# Side-chain edits in a minibinder against ribulose-phosphate 3-epimerase

The site on this bacterial ribulose-phosphate 3-epimerase posed a problem of mixed chemistry. Its nonpolar residues lay among acids, bases and loop backbone, so a binder had to cover greasy surface without stranding polar groups. An 83-residue minibinder was edited against it, and each mutant was made from, and compared with, the incumbent, the best design to that point. All structures and binding outcomes were computed by a model, and none was measured.

Target sequence: MGKISPSMMCADFMNLGRVIEIFEKTGVDYLHIDIMDGHYVPNLTFGVDFCKALYENTSIPLDIHLMVEKPLFFAEIFSRFKGSIISFHPEVDYHPIRTIEIIKNSGCRAGIAIDPALPVSNFVHLFPQLDMVCIMTVNPGYSGQKLLPFCIDKIKETAGIVKDKRFNLEIEVDGNVSWKNLPVMMDAGADIFVAGTSSIFADGQDLEEAIKRFKRIIGGTDG

Starting binder: SGIDYTDKELLIGMHYMAEDVKNGELNAFLLFGLTPEEMYERMQGVKKRMEERGETDSEDYKRVKEFLPDLYEFMKRLEKEKQ

Folding the sequences together gives this model.
């Protein structure tokens, strides 16, 4: 059964309490929180205080995506939110195994995010220690991008490796997880879907009904 | 702020904020949810606790001693820019 992780960047901040109520009512699996340091990507988004506010005001676990140049240090800070998924981009980390160990020893689940341009094979040695691998299907740090079509093949490749090697990890997809692309990403073997403006947050939709629709799609093809 | 950082976490924050202070940036302050003024006050406490523990020969203590004056000057520049 697939899992939904709504992108908090896309939420209605003027009505965030109501948004969280809807998420709780509909059984949303994670809250996806992009952390950008202005260096790995040229934008800033959320910090520790935003994560703290959510962590203290809902039982929905956090899915914290660190788009930062120094993953080890930020992983130590953000792993204060026990039970969260903490993911980072390993290509900027001299010692990603150490970062994974710190996350797990802090009581969190460890993940990596793989940039579109980087091959999955570069990171297979990390998989035995990971709880999650995120396949970026757009460039990190920018909203509203189109799917990079070759990333569907990367999802399939990752799913094949996980199955063949019997790794115990889930495959997340982040980037244009649209109504159109969602079934294709599911068929490719994705487990966790970062939902944004091209699906549940699209204009002219009732959020509660959009989440129910999304969950029917990811739950109805569970196989 | 409402975030209760440990001394270890504040030392991590200082590492990032030192670069921001050199560059005139607020990136790490925003990520940690601390104003420069709040960080200054907390790091004075960190320094005092390190002195009480006899850790004045450590690399961390040396970095704290270097950071505090730099942060103070940064705060003064920010105050002038607000005028």
């Amino acid at each position: 059964m697939g899992k939904i992780s709504p992108s908090m960047m896309c939420a209605d901040f003027m009505n965030l309490g109501r948004v969280i109520e809807i998420f709780e009512k509909t059984g949303v699996d994670y809250l996806h929180i992009d952390i950008m340091d202005g260096h790995y990507v040229p934008n800033l988004t959320f910090g520790v205080d935003f994560c703290k506010a959510l962590y203290e005001n809902t039982s929905i676990p956090l899915d914290i995506h660190l788009m930062v140049e120094k993953p080890l240090f930020f992983a130590e800070i953000f792993s204060r939110f026990k039970g969260s998924i903490i993911s980072f981009h390993p290509e900027v980390d001299y010692h990603p195994i150490r970062t994974i160990e710190i996350i797990k020893n802090s009581g969190c689940r460890a993940g990596i995010a793989i940039d579109p341009a980087l091959p999955v094979s570069n990171f297979v040695h990390l998989f035995p220690q990971l709880d999650m691998v995120c396949i970026m299907t757009v460039n990190p740090g920018y909203s509203g991008q189109k799917l990079l079509p070759f990333c569907i093949d990367k999802i399939k490749e990752t799913a094949g490796i996980v199955k063949d090697k019997r790794f115990n990890l889930e495959i997340e997809v982040d980037g244009n997880v649209s109504w159109k692309n969602l079934p294709v990403m599911m068929d490719a073997g994705a487990d966790i879907f970062v939902a944004g403006t091209s699906s549940i947050f699209a204009d002219g939709q009732d959020l509660e009904e959009a989440i129910k629709r999304f969950k029917r799609i990811i739950g109805g093809t569970d196989g | 702020s409402g975030i209760d950082y440990t001394d270890k976490e504040l030392l991590i924050g200082m590492h990032y904020m030192a670069e921001d202070v050199k560059n005139g940036e607020l990136n790490a302050f925003l990520l940690f949810g601390l104003t420069p003024e709040e960080m200054y006050e907390r790091m004075q406490g960190v320094k005092k606790r390190m002195e009480e523990r006899g850790e004045t020969d450590s690399e961390d203590y040396k970095r704290v001693k270097e950071f505090l004056p730099d942060l103070y000057e940064f705060m003064k520049r920010l105050e002038k820019e607000k005028q």

## 1. E9→Y/E25→K

Binder E9, in helix 1, lay against target I77 and formed a salt bridge with R80, while the binder's loop residue E25 grazed target H39. Predicted affinity fell, and the mutant could not be placed with confidence. Tyrosine could not preserve the ion pair, a plausible cost, although the charge reversal at 25 may also have contributed.

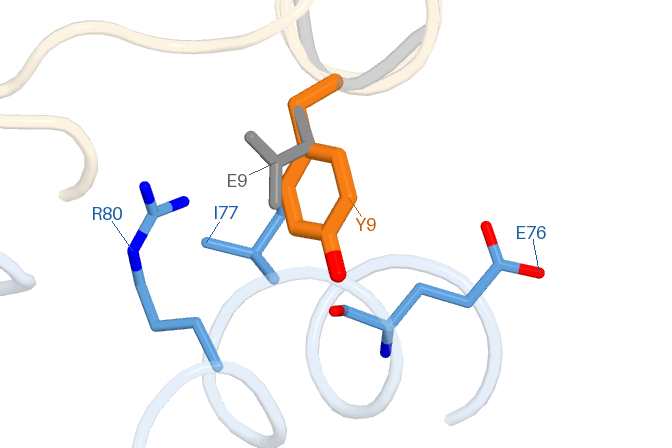
E9→Y near target E76, I77 and R80, with the mutant overlaid on the earlier pose (old side chain gray, new orange, target residues blue). Only one of the repeated predictions is pictured each time, with dashes for its possible hydrogen bonds; some don't hold up in repeat predictions, and the text doesn't count them.

## 2. I3→Y/L31→M

In the binder's N-terminal loop, I3 touched target V48, D49 and K52. Its helix 2 residue L31 contacted target D37 and F74 and shared a backbone hydrogen bond with V48. The modelled interface deteriorated. Both replacements kept those contacts, and Y3 added a hydrogen bond to target D49, but binder D4 lost its backbone bond to target R80. The contacts offered no clear explanation.

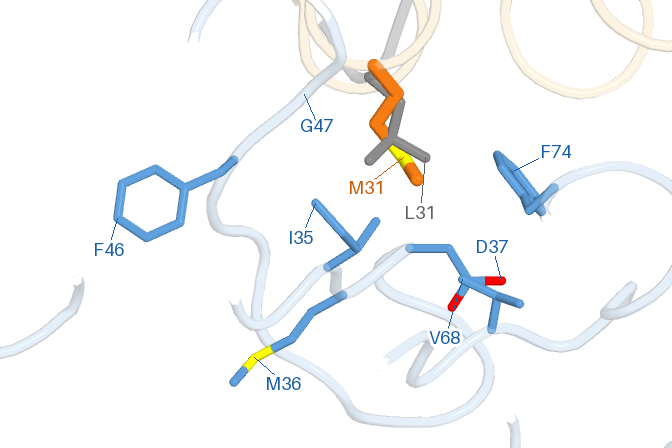
L31→M among target residues including M36, D37, F46 and F74.

## 3. I3→F/Y16→F

Binder I3 again became aromatic. Y16, in binder helix 1, rested on target K70, F73 and F74 and hydrogen-bonded to the K70 backbone. By the model, this mutant was less likely to bind. F16 kept the packing but lacked the hydroxyl for that bond, and F3 exchanged target D49 for R80. Either change could have been responsible.

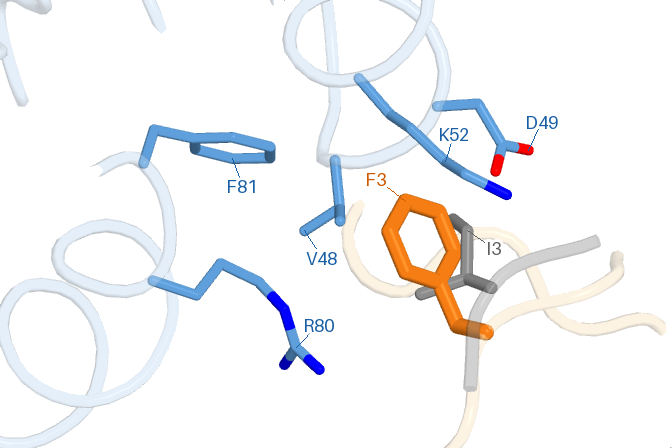
I3→F beside target V48, D49, K52, R80 and F81.

## 4. I12→V/G13→I

Both positions were in binder helix 1, where I12 touched target F73, E76 and I77 and G13 had no lasting partner. Predicted affinity rose, and the mutant became the incumbent. V12, I13 and binder E9 all met target F73, and binder Y16 reached H39, although the I3–K52 and D4–R80 binder–target contacts lapsed. Redistributing nonpolar bulk may have fitted the helix better around F73, and replacing glycine may have steadied it.

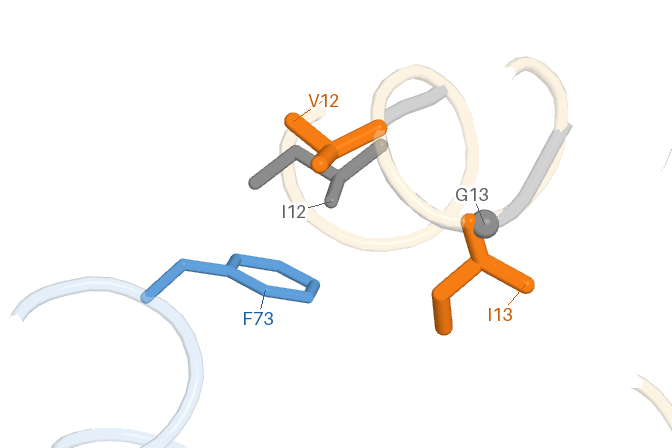
I12→V/G13→I at target F73, with the old binder overlaid on the new pose.

## 5. S1→Y/E19→D

The backbone of the binder's terminal S1 hydrogen-bonded to target K52, and E19 in helix 1 bonded to target H39. The modelled interface deteriorated. Neither new residue held a persistent contact, and binder E9 and Y16 left target F73 and H39, respectively, despite gains elsewhere. Aspartate, one methylene shorter than glutamate, perhaps could not reach the histidine.

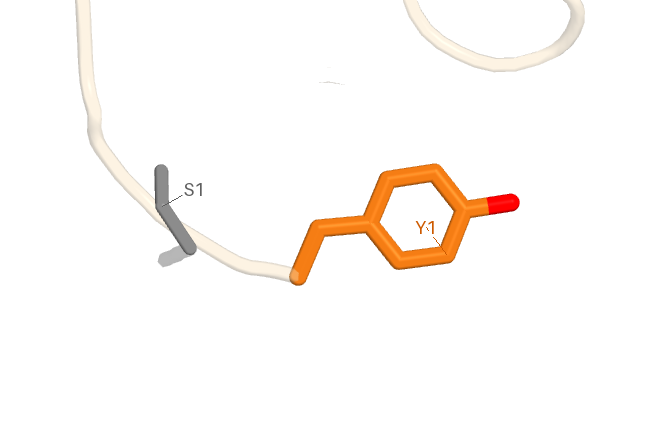
S1→Y, with the old binder overlaid on the new pose and no target residue near enough to draw.

## 6. H15→Q/R63→E

Neither H15 in binder helix 1 nor R63 in helix 4 engaged the target consistently. The model judged the mutant more likely to bind, and both edits were kept. Q15 only brushed target K70, E63 remained without a partner, and binder I13 lost target F73, so the contacts did not account for the gain.

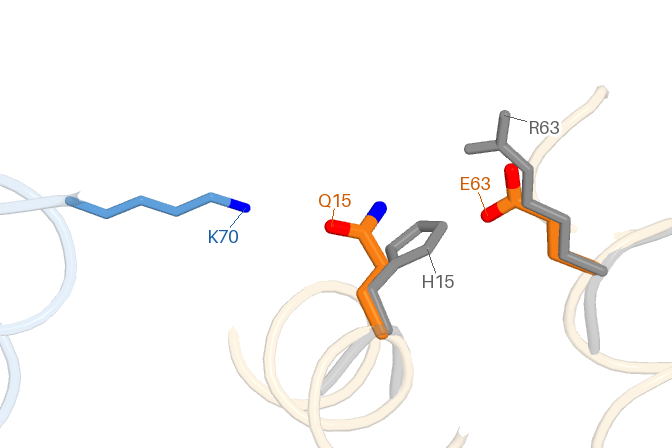
H15→Q/R63→E, shown with target K70.

## 7. E19→K/F32→D

Binder E19 hydrogen-bonded to target H39, and F32, in binder helix 2, sat against target F73, F74 and I77. Predicted affinity fell steeply, and no reliable pose emerged. A carboxylate in place of a phenyl ring would be costly to bury on this hydrophobic patch. The charge reversal at 19, near target K70, could have added to the loss.

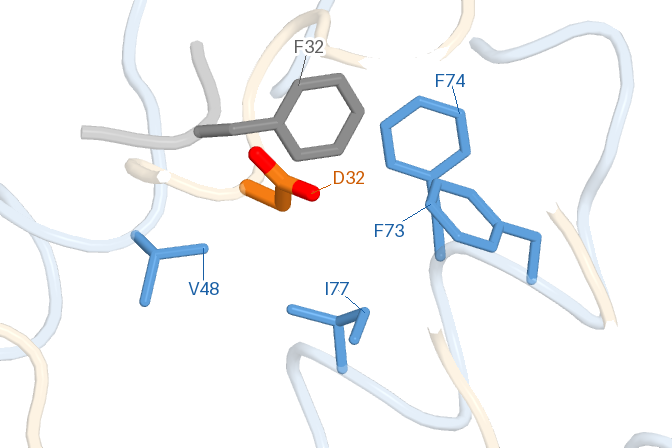
F32→D facing target V48, F73, F74 and I77.

## 8. I3→L/Y5→I

In the incumbent's N-terminal loop, I3 contacted target V48 and R80, and Y5 contacted target I77. The mutant was less likely to bind, by the model. L3 retained both partners, but I5 had none. Binder E19 lost its bond to target H39, F32 lost I77, and E9 came near the like-charged E76. These shifts may have outweighed the restored D4–R80 and I13–F73 binder–target contacts.

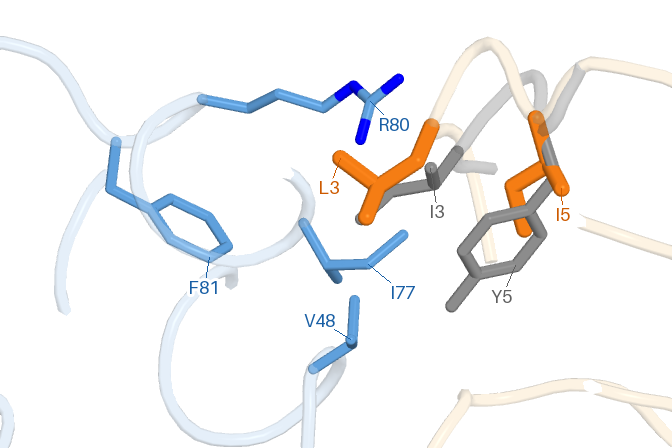
I3→L/Y5→I near target V48, I77, R80 and F81.

## 9. E19→A/F32→H

These edits replaced the binder glutamate bonded to target H39 and the phenylalanine covering target F73, F74 and I77. The modelled interface deteriorated severely, leaving the pose uncertain. Histidine kept a ring but was smaller and more polar, so it probably suited the patch poorly. As in mutant 7, however, the simultaneous loss of E19 prevented assigning the effect to position 32.

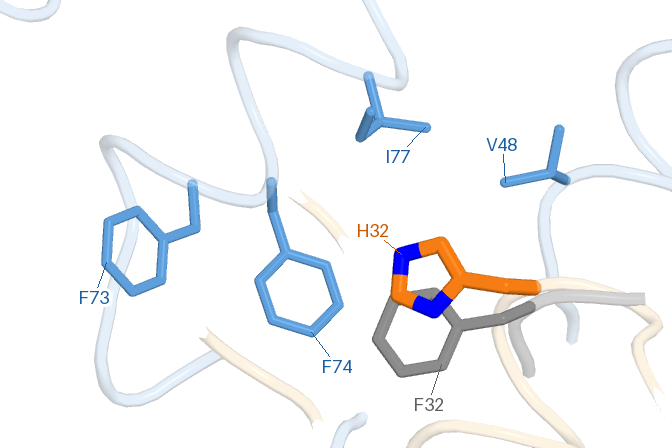
F32→H facing target V48, F73, F74 and I77.

## 10. L30→I/G33→S

L30 in binder helix 2 made glancing contact with target G47, as did G33, in the following loop, with target D49. The modelled interface improved, making this mutant the incumbent. S33 nestled against target D49 and hydrogen-bonded to both its side chain and its backbone, while I30 only skimmed L44 and G47. Binder I3, Y5 and E9 shifted onto target D49, R80 and I77, respectively. A small hydroxyl satisfying the aspartate was the likeliest benefit, though it was not tested alone.

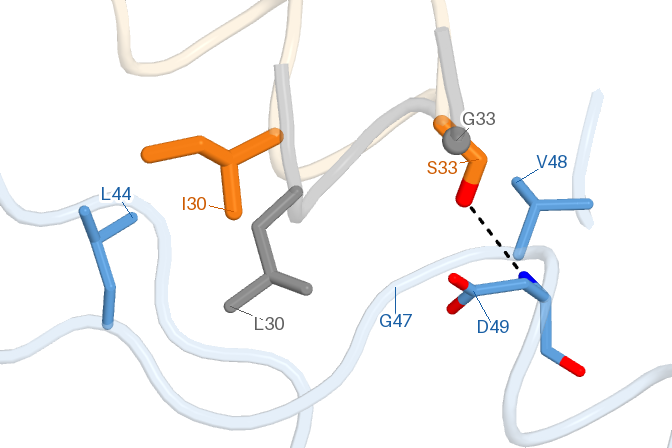
L30→I/G33→S alongside target L44, G47, V48 and D49.

## 11. G2→N/G24→E

Both were loop glycines of the binder: G2 lightly touched target K52, and G24 had no regular contact. Predicted affinity fell sharply. The replacements had the same sparse contacts, but binder Y5 came off target R80. Glycine permits backbone conformations that other residues disfavor, so loop strain was a possible cause.

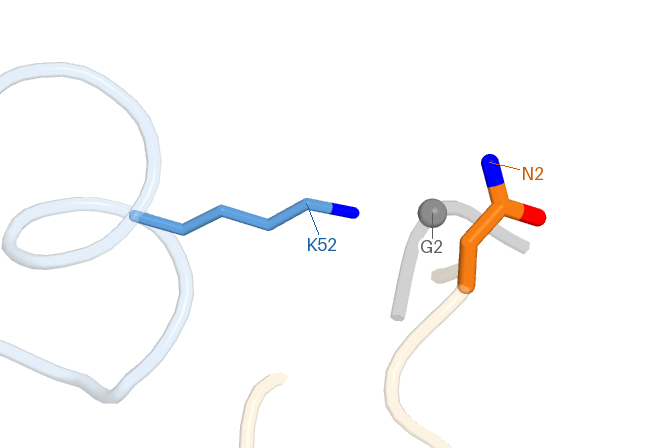
G2→N next to target K52.

## 12. Y5→Q/Y16→S

Binder Y5 leaned on target R80, and binder Y16 spanned target K70, F73 and F74. The model rated the mutant much less likely to bind and found no dependable pose. Serine was presumably too small to cover the phenylalanines, and glutamine gave up the ring that had lain against the arginine.

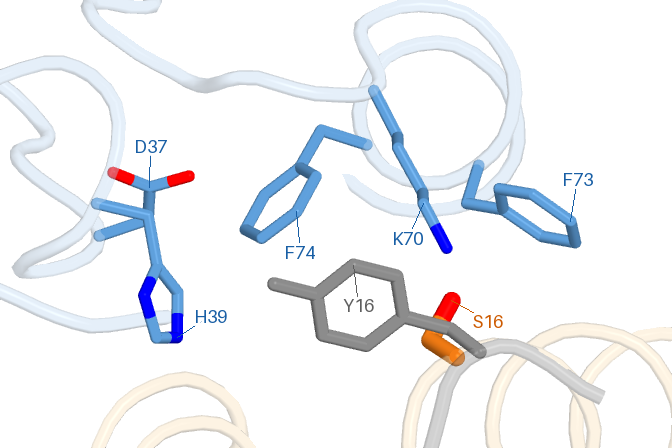
Y16→S near target D37, H39, K70, F73 and F74, with the mutant overlaid on the earlier pose.

## 13. D4→V/G24→E

The binder's loop residue D4 made only marginal contact with target R80, and G24 had no stable partner. Predicted affinity fell. V4 made a backbone hydrogen bond to R80 and E24 stayed unengaged, while binder Y5, V12 and E19 lost target R80, E76 and K70, respectively. Mutant 11 shared both G24→E and the loss of the Y5 contact, which suggested, without proving, an indirect role for that glycine.

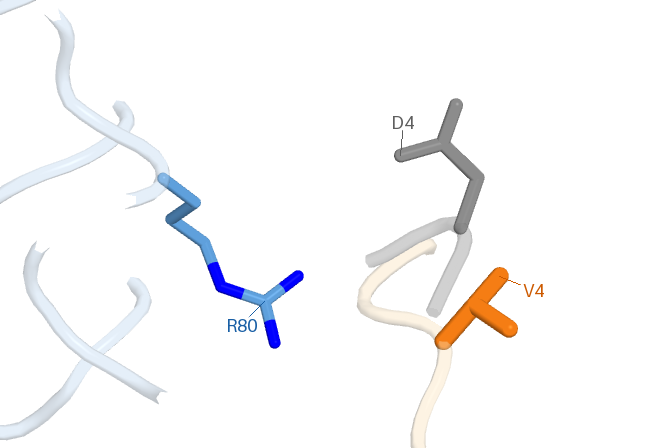
D4→V next to target R80.

## 14. E19→L/S33→I

In the incumbent, E19 formed a salt bridge with target K70, and S33 hydrogen-bonded to target D49. The modelled interface deteriorated greatly, and its geometry could not be trusted. Neither hydrocarbon side chain could make these polar interactions, which probably left charged target groups poorly satisfied.

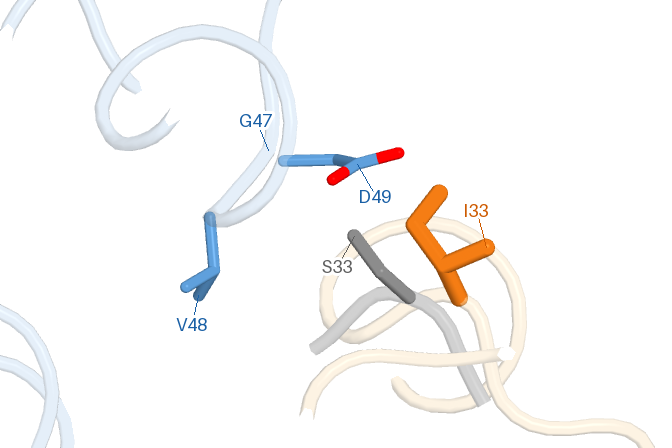
S33→I beside target G47, V48 and D49.

## 15. E9→D/L31→K

Binder E9 touched target I77 and paired with R80. Binder L31 lay against target D37, L44 and F74, its backbone bonded to V48. Predicted affinity dropped substantially, with no credible pose. Lysine likely brought a charge into a largely nonpolar recess, despite the nearby D37, and the shorter acid at 9 may have fallen short of R80.

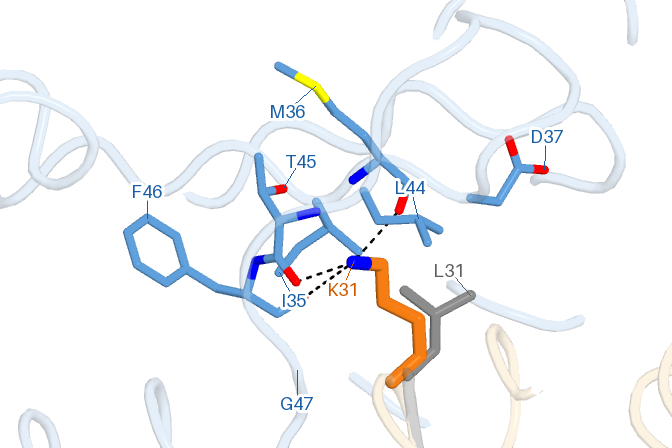
L31→K among target residues including I35, M36, D37, L44 and F46.

## 16. Y5→F/L31→Q

Binder Y5 rested on target R80, and L31 occupied the recess by target D37, L44 and F74. By the model, binding became far less likely. Yet F5 and Q31 preserved those contacts, and Q31 kept the backbone bond to target V48 and added a hydrogen bond to the M36 backbone. That bond may not have repaid the cost of burying an amide, although the missing Y5 hydroxyl could also have mattered.

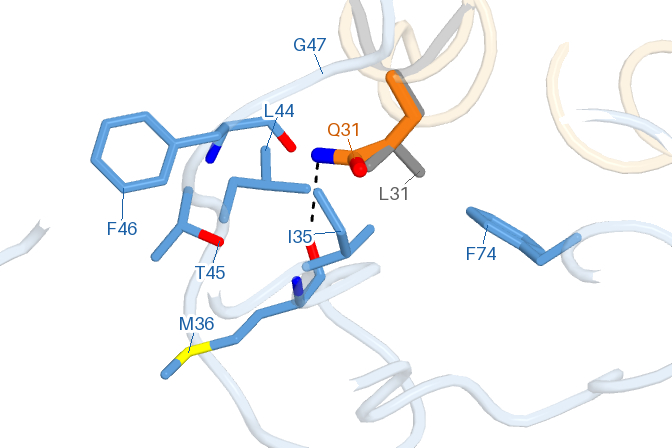
L31→Q among target residues including I35, M36, L44, F46 and F74.

## What the predictions favored

The best design was mutant 10, which carried I12→V/G13→I/H15→Q/L30→I/G33→S/R63→E. Its modelled interface was confident and far better than that of the starting binder.

Final binder: SGIDYTDKELLVIMQYMAEDVKNGELNAFILFSLTPEEMYERMQGVKKRMEERGETDSEDYKEVKEFLPDLYEFMKRLEKEKQ

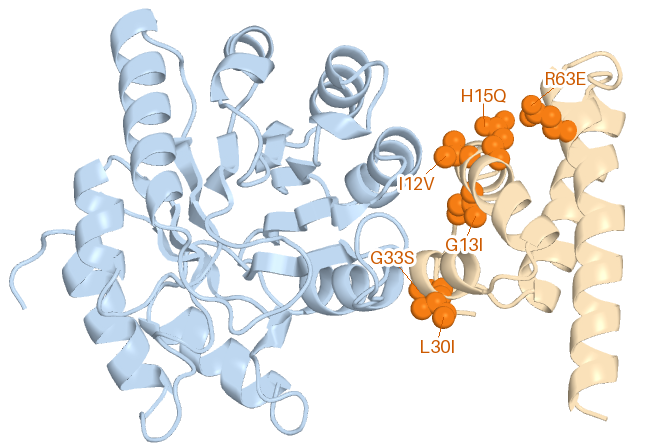
The whole final complex, with the target pale blue, the binder pale orange and side chains differing from the start as orange spheres.

The predictions favored hydrophobic cover for target F73, F74 and I77, supplied by aliphatic V12 and I13, aromatic Y16 and F32, and L31, whose backbone also bonded to target V48. At the margins, they favored isoleucine at binder position 3 against target V48, tyrosine at 5 against R80, glutamates at 9 and 19 to pair with R80 and K70, and serine at 33 for D49. Binder N27, never edited, hydrogen-bonded to target H39 and the D37 backbone.

The model disfavored mutants with polar or charged residues at binder positions 31 or 32, a small residue at 16, replacements for either interface glutamate, or the loss of glycine at 24. An added hydrogen bond did not guarantee higher predicted affinity. Because every mutant combined two edits, these preferences remained inferences about individual positions.